Side-chain swaps in a nanobody against a sparrow polymeric immunoglobulin receptor

We start with a nanobody of 113 residues, modelled against the polymeric immunoglobulin receptor of Passerellidae, the New World sparrows.

The target, possibly a single domain of the receptor: VDWWLFPFHFSSPVFGPREVHGVKGGSVTVKCFYPPTPMNKHDRKYWCRQKGSSCLTVVSSTFVAAAYQGRVTLTDHPQENHFLVNISALEMSDAGTFQCGVGINGRGLSFRVTLSVAEGNYNPGAPSNTIFLLFYQY

The starting nanobody: DVQLQASGGGSVQAGGSLRLSCVASQNVSKFDQMGWYRQVPGSQRERVALIFFEFPFYAGSVEGRFTISRDNAKNSIYLQMNNLKPEDSAVYYCRAASESDYWGQGTQVTVSS

This is the structural model for those sequences.
Amino acid sequence: VDWWLFPFHFSSPVFGPREVHGVKGGSVTVKCFYPPTPMNKHDRKYWCRQKGSSCLTVVSSTFVAAAYQGRVTLTDHPQENHFLVNISALEMSDAGTFQCGVGINGRGLSFRVTLSVAEGNYNPGAPSNTIFLLFYQY
Amino acid sequence: DVQLQASGGGSVQAGGSLRLSCVASQNVSKFDQMGWYRQVPGSQRERVALIFFEFPFYAGSVEGRFTISRDNAKNSIYLQMNNLKPEDSAVYYCRAASESDYWGQGTQVTVSS
């Protein structure tokens, strides 16, 4: 198989979760997959927030927006052809429409992700995740 | 939830062949990516072969020797491994991903010289 034929015959989509749900004060991790080409292995990865017709970078391979300093990371895993975006200390204002992608924001290799943040009670003293889930389901 | 069952590993002499199978508990056509990865103890897991939106991709070290395929009717993907070398020895994992990312249990491949 010829790696160079891929860009000429296929729009190289990124994909991931369409919706991600977090709780105020907690964290979320978004996993975005990209085609395993040599170009994509090394190219810029990003997470941007959709604002009208623009998508403003929150975090990328080399950048973190001031409003997110200390609570967002982007970690690339090219051997597994995905990257991870972690957003911690979630605020209600973090909810919105975002894109994850490779290269230039919004240009071809991007995927839209809706992040919601519930007005929940993050309780670090809660029992294990099984019991914690039962509390929140009732 | 999706369960992935990998099988077909075993021991073989260098130059031999093996065929790995991965059966999914749900329709494999729903996944945007399906493929095979391998891991040697003490190393990071590495991509071997995958189908990404109908297009196969291979690691350089296996291109020409390995062939990945998908059989939607059997909810399966396969890895045909020919001309095996000792450096192909590893635990092989199948993966299927869409909005969620699923990994199978590994199957050991051992190639002796």

Numbering runs sequentially along each chain, without an antibody scheme. The nanobody gathers side chains from all three CDR loops around the target's F15, and its CDR2 also lies against the target's P35 and P36. CDR3 makes salt bridges to the target's R18 and K31, while the framework residues Y37 and R47 hydrogen-bond to the target loop and strand from P78 to N81.

Every structure and effect here is a computer prediction, with no experimental confirmation. Each step alters the best design so far, which we call the reference, and is compared with it.

We begin with two swaps, D to E at position 32 and A to S at position 97. The binder's D32 rests on the target's F15, and its A97 on the target's F15 and F33. The pair is predicted to boost binding and becomes the reference. Both new residues keep the same partners, so the contacts neither explain the gain nor tell us which swap supplies it.

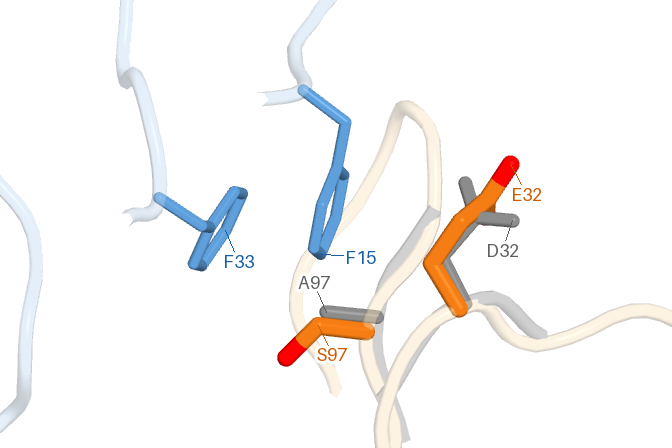
D to E at position 32 and A to S at position 97 by the target's F15 and F33, with old side chains gray, new ones orange and target residues blue. These views use one predicted model apiece and draw its polar contacts as dashes; some don't hold up in repeat predictions, and the text doesn't count them.

Next come R to D at position 95 and S to M at position 100. The arginine lies against the target's F33 and E80 and hydrogen-bonds to the E80 backbone and H82, although it is near the like-charged K31. The serine has no steady partner. Together the swaps are predicted to diminish binding. The binder shifts, its D95 makes no lasting contact, its M100 meets the target's Y136, and several framework contacts go. Losing arginine's reach is a plausible cause, though two things have changed.

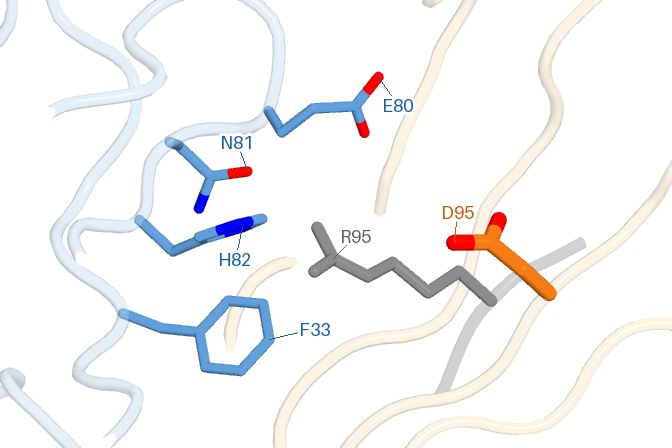
R to D at position 95, with the target's F33, E80, N81 and H82.

Now we try F to H at position 52. This CDR2 ring nestles among the target's F15, F33, Y34, P35 and P36. Predicted binding diminishes sharply, and the binder can no longer be placed with confidence. Histidine is smaller and more polar, probably a poor match for aromatic rings and prolines.

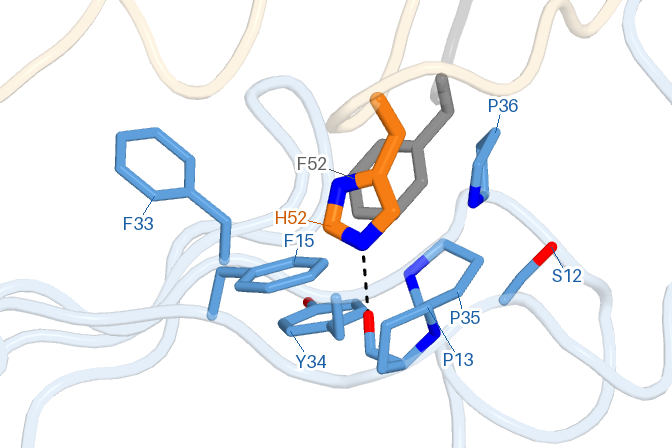
F to H at position 52, with the target's S12, P13, F15 and F33 to P36.

We turn to S to G at position 97, where the serine sits against the target's F15 and F33. This is predicted to diminish binding greatly. Glycine only grazes the target's F15, and new contacts from the binder's F55 and R95 do not compensate. Removing the side chain may leave a gap and loosen CDR3.

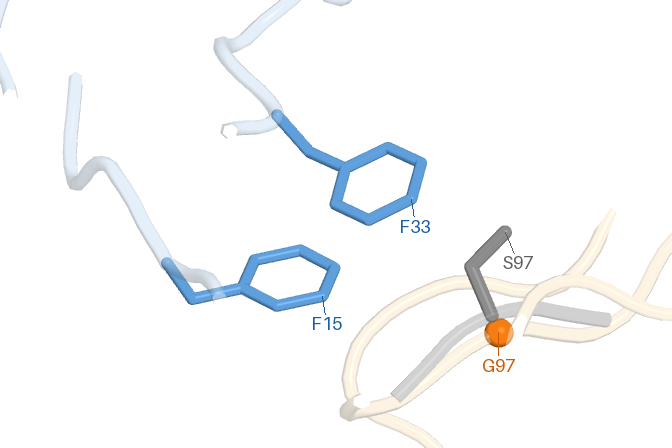
S to G at position 97, with the target's F15 and F33.

The next step pairs L to Y at position 50 with D to F at position 101. The leucine touches the target's P36, while the aspartate lies against the target's F33 and forms a salt bridge with K31. The prediction is for much diminished binding, with no reliable pose. Added bulk or the missing charge could be responsible, and we cannot separate them.

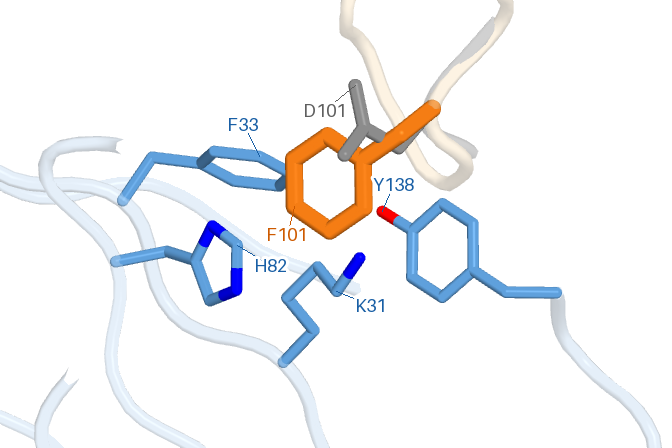
D to F at position 101, overlaid on the earlier pose, with the target's K31, F33, H82 and Y138.

Back among the target's rings and prolines, we swap F to L at position 52. Again binding is predicted to diminish steeply, and no trustworthy arrangement emerges. Leucine is hydrophobic, which suggests that this property alone is not enough.

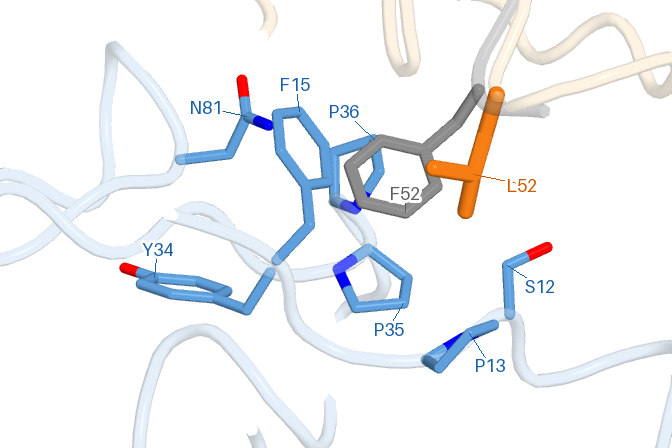
F to L at position 52, overlaid on the earlier pose, with target residues including F15, Y34, P35 and P36.

F to I at position 52 puts a differently branched chain in place of the ring that spans the target's F15 and F33 to P36. It too is predicted to diminish binding severely, leaving the pose uncertain. Taken with histidine and leucine, this suggests a need for a side chain that is broad, flat and nonpolar at once.

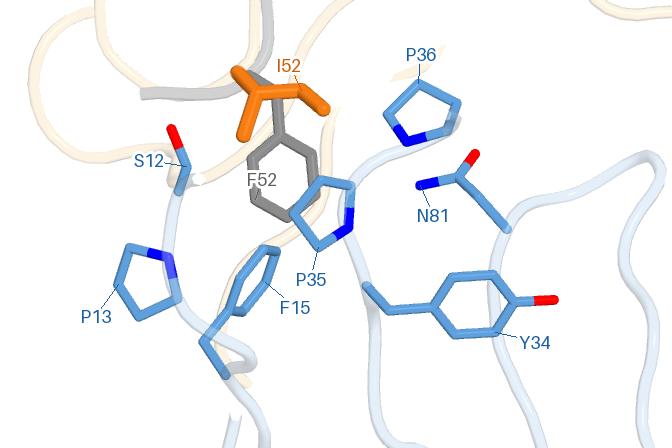
F to I at position 52, overlaid on the earlier pose, with target residues including F15, Y34, P35 and P36.

Then we combine E to R at position 32 with F to G at position 53. The glutamate touches the target's F15, and the phenylalanine covers the target's S12, P13 and F15. Predicted binding is essentially unchanged, so the reference stays. Arginine still leans on the target's F15, glycine has no steady contact, and the binder's E99 gains packing against the target's R18. Neither the original charge nor the ring seems essential, unless the two effects cancel.

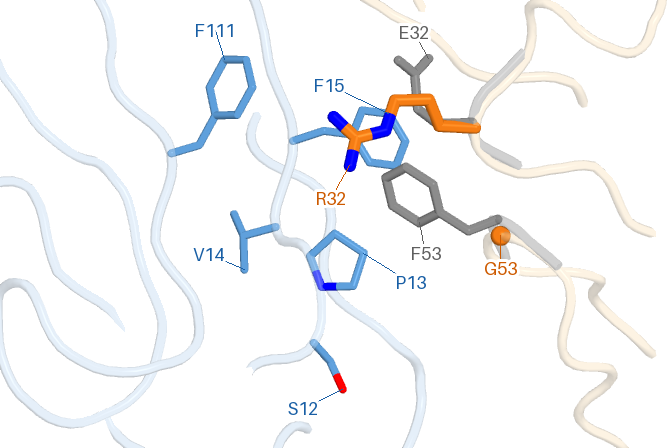
E to R at position 32 and F to G at position 53, with the target's S12 to F15 and F111.

Consider D to W at position 101, replacing the aspartate that meets the target's K31 and F33. A large predicted drop in binding follows. The binder moves, tryptophan lands on the target's E80, and the binder's E32 and Q33 leave the target's F15. With the earlier phenylalanine variant, this suggests that a small acid suits the spot better than a bulky ring.

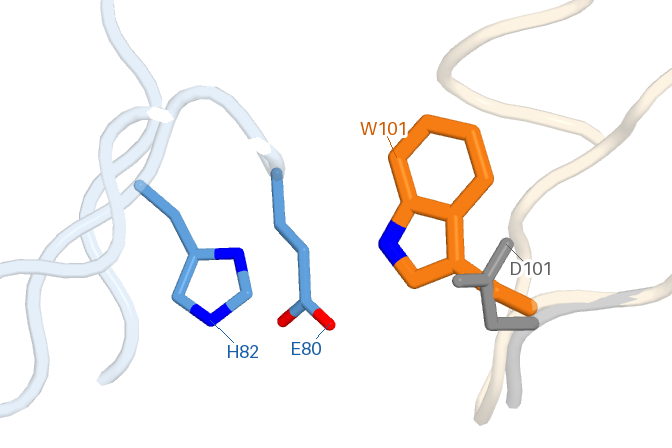
D to W at position 101, with the earlier binder overlaid on this variant's pose and the target's E80 and H82 drawn.

With R to L at position 95, we replace the side chain that hydrogen-bonds to the target's E80 backbone and H82. Binding is predicted to diminish markedly, and the model finds no dependable placement. Like aspartate, leucine lacks arginine's length and hydrogen-bond donors, which probably matter more than any repulsion from the target's K31.

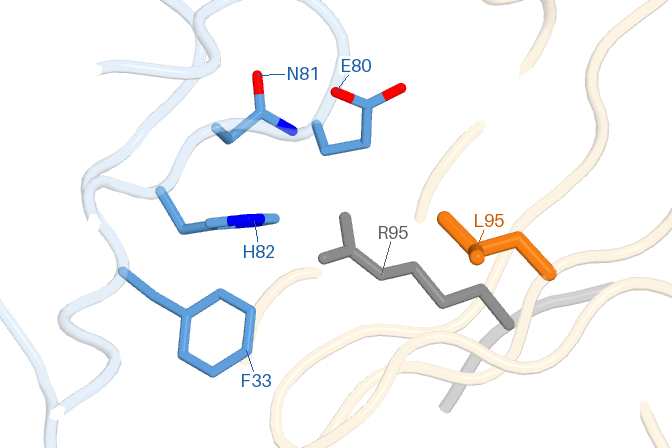
R to L at position 95, with the target's F33, E80, N81 and H82.

Further along CDR3 comes E to I at position 99. The glutamate rests on the target's P17 and forms a salt bridge with R18. The swap is predicted to diminish binding substantially, with no credible pose to inspect. Isoleucine cannot pair with arginine, so the lost bridge is the likely reason.

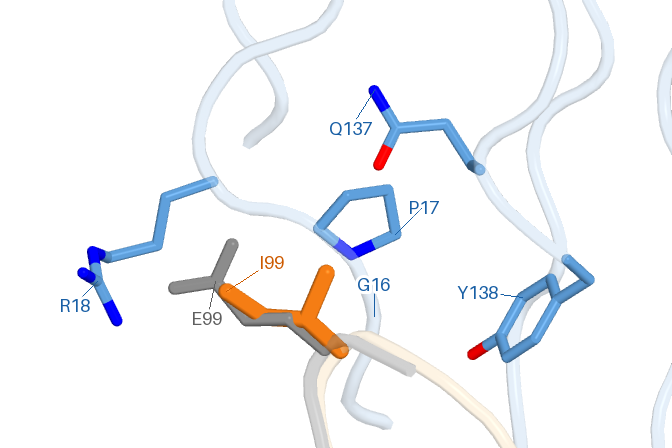
E to I at position 99, overlaid on the earlier pose, with target residues including G16, P17 and R18.

S to F at position 97 brings a ring to where serine touches the target's F15 and F33. In the prediction, binding is heavily diminished and the docking becomes uncertain. There is probably too little room. Alanine and serine both fit here, whereas glycine seems too small and phenylalanine too large.

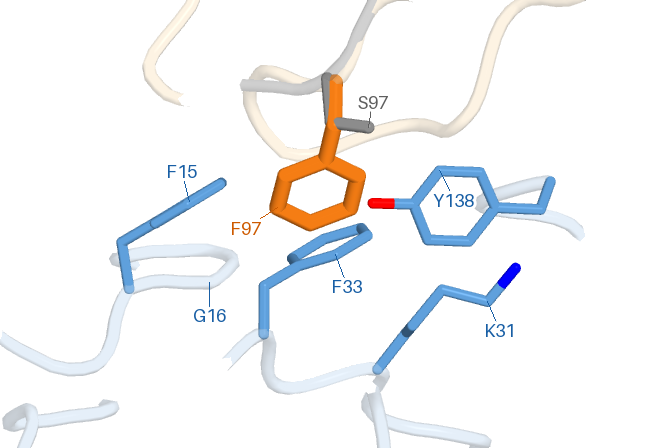
S to F at position 97, overlaid on the earlier pose, with target residues including F15, K31 and F33.

Now take F to M at position 55 with S to M at position 98. The phenylalanine only brushes the target's S12, and the serine is just as lightly engaged with the target's F15 and F33. Predicted binding holds about level, and we keep the reference. The binder's M55 has no steady partner, its M98 remains a glancing contact, and its R95 adds a hydrogen bond to the target's N81. Both swapped positions appear peripheral.

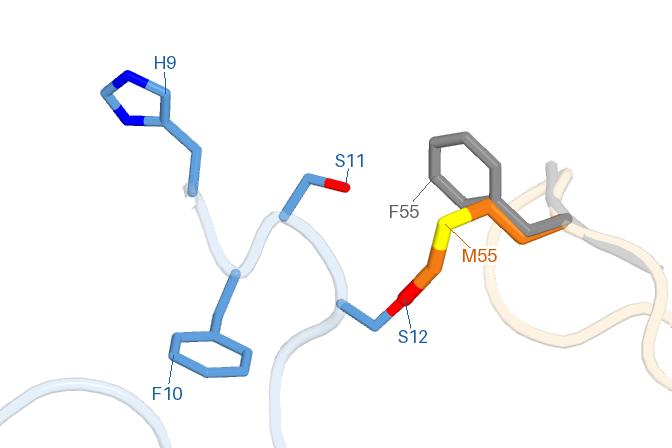
F to M at position 55, with the target's H9, F10, S11 and S12.

Another step joins F to I at position 57 with E to I at position 99. The ring lies on the target's P36 and T37, and the glutamate on the target's P17 and R18. These swaps are predicted to diminish binding strongly. In a shifted pose, the binder's I57 meets the target's P35, its I99 meets the target's T29, and CDR1 trades the target's F15 for F33. The swap at 99 already carries a large predicted cost alone, so we learn little about 57.

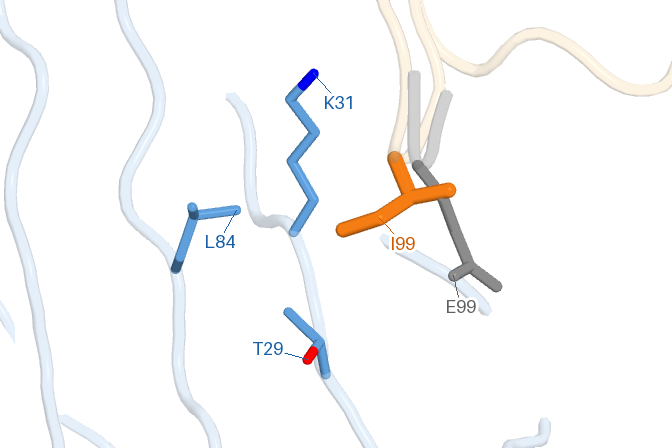
E to I at position 99, with the earlier binder overlaid on this variant's pose and the target's T29, K31 and L84 drawn.

We then make E to Y at position 32 and S to D at position 98. The glutamate leans on the target's F15, and the serine skims the target's F15 and F33. Binding is predicted to diminish a great deal, and no convincing pose is found. Both positions have accepted other residues, so tyrosine's bulk or aspartate's charge near those rings may be the trouble.

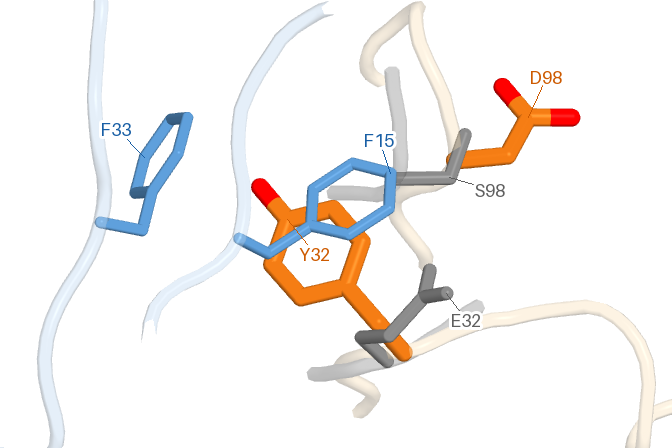
E to Y at position 32 and S to D at position 98, with the target's F15 and F33.

In CDR2 we swap P to T at position 56, where the proline has no steady contact with the target. This is predicted to boost binding, and it becomes the reference. Threonine makes no steady contact either, and the binder's F52 loses its touch on the target's P36, so the contacts do not explain the gain. Releasing proline's backbone constraint may let the loop settle differently.

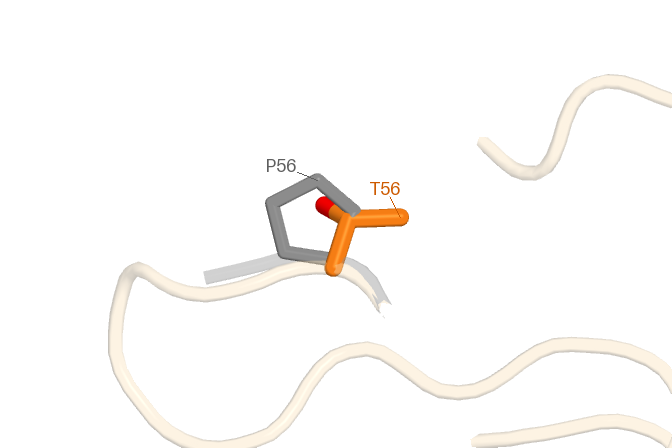
P to T at position 56, with no target residue near enough to draw.

That design is the best overall, carrying D to E at position 32, P to T at position 56 and A to S at position 97. It is predicted to bind far better than the start, although confidence in its interface is only moderate.

Its sequence: DVQLQASGGGSVQAGGSLRLSCVASQNVSKFEQMGWYRQVPGSQRERVALIFFEFTFYAGSVEGRFTISRDNAKNSIYLQMNNLKPEDSAVYYCRASSESDYWGQGTQVTVSS

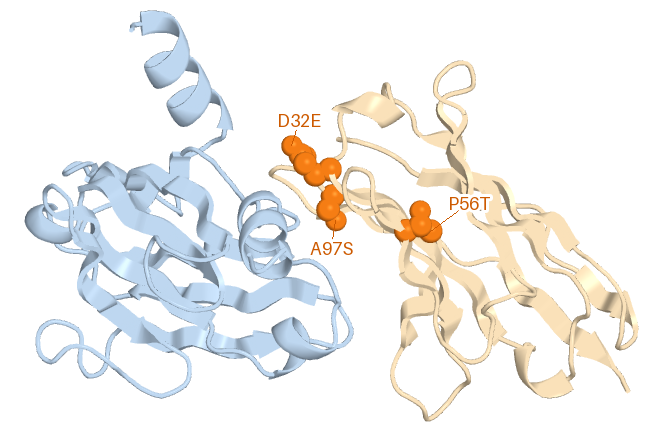
The final complex, target pale blue and binder pale orange, with side chains that differ from the start as orange spheres.

So what does this target want? The predictions favor phenylalanine at binder position 52, against the target's F15 and F33 to P35, and a small side chain at 97, against the target's F15 and F33. They favor arginine at 95 for hydrogen bonds to the target's E80 backbone and H82, and acids at 99 and 101 to pair with the target's R18 and K31. The binder's Q33, Y37 and R47 also hydrogen-bond to the target, but are never varied.

There appears to be more freedom at binder positions 53 and 55, some at 32 and 98, and a predicted benefit from threonine at 56. The predictions argue against histidine or branched aliphatic chains at 52, glycine or a large ring at 97, and hydrophobic replacements for the charges at 95, 99 and 101.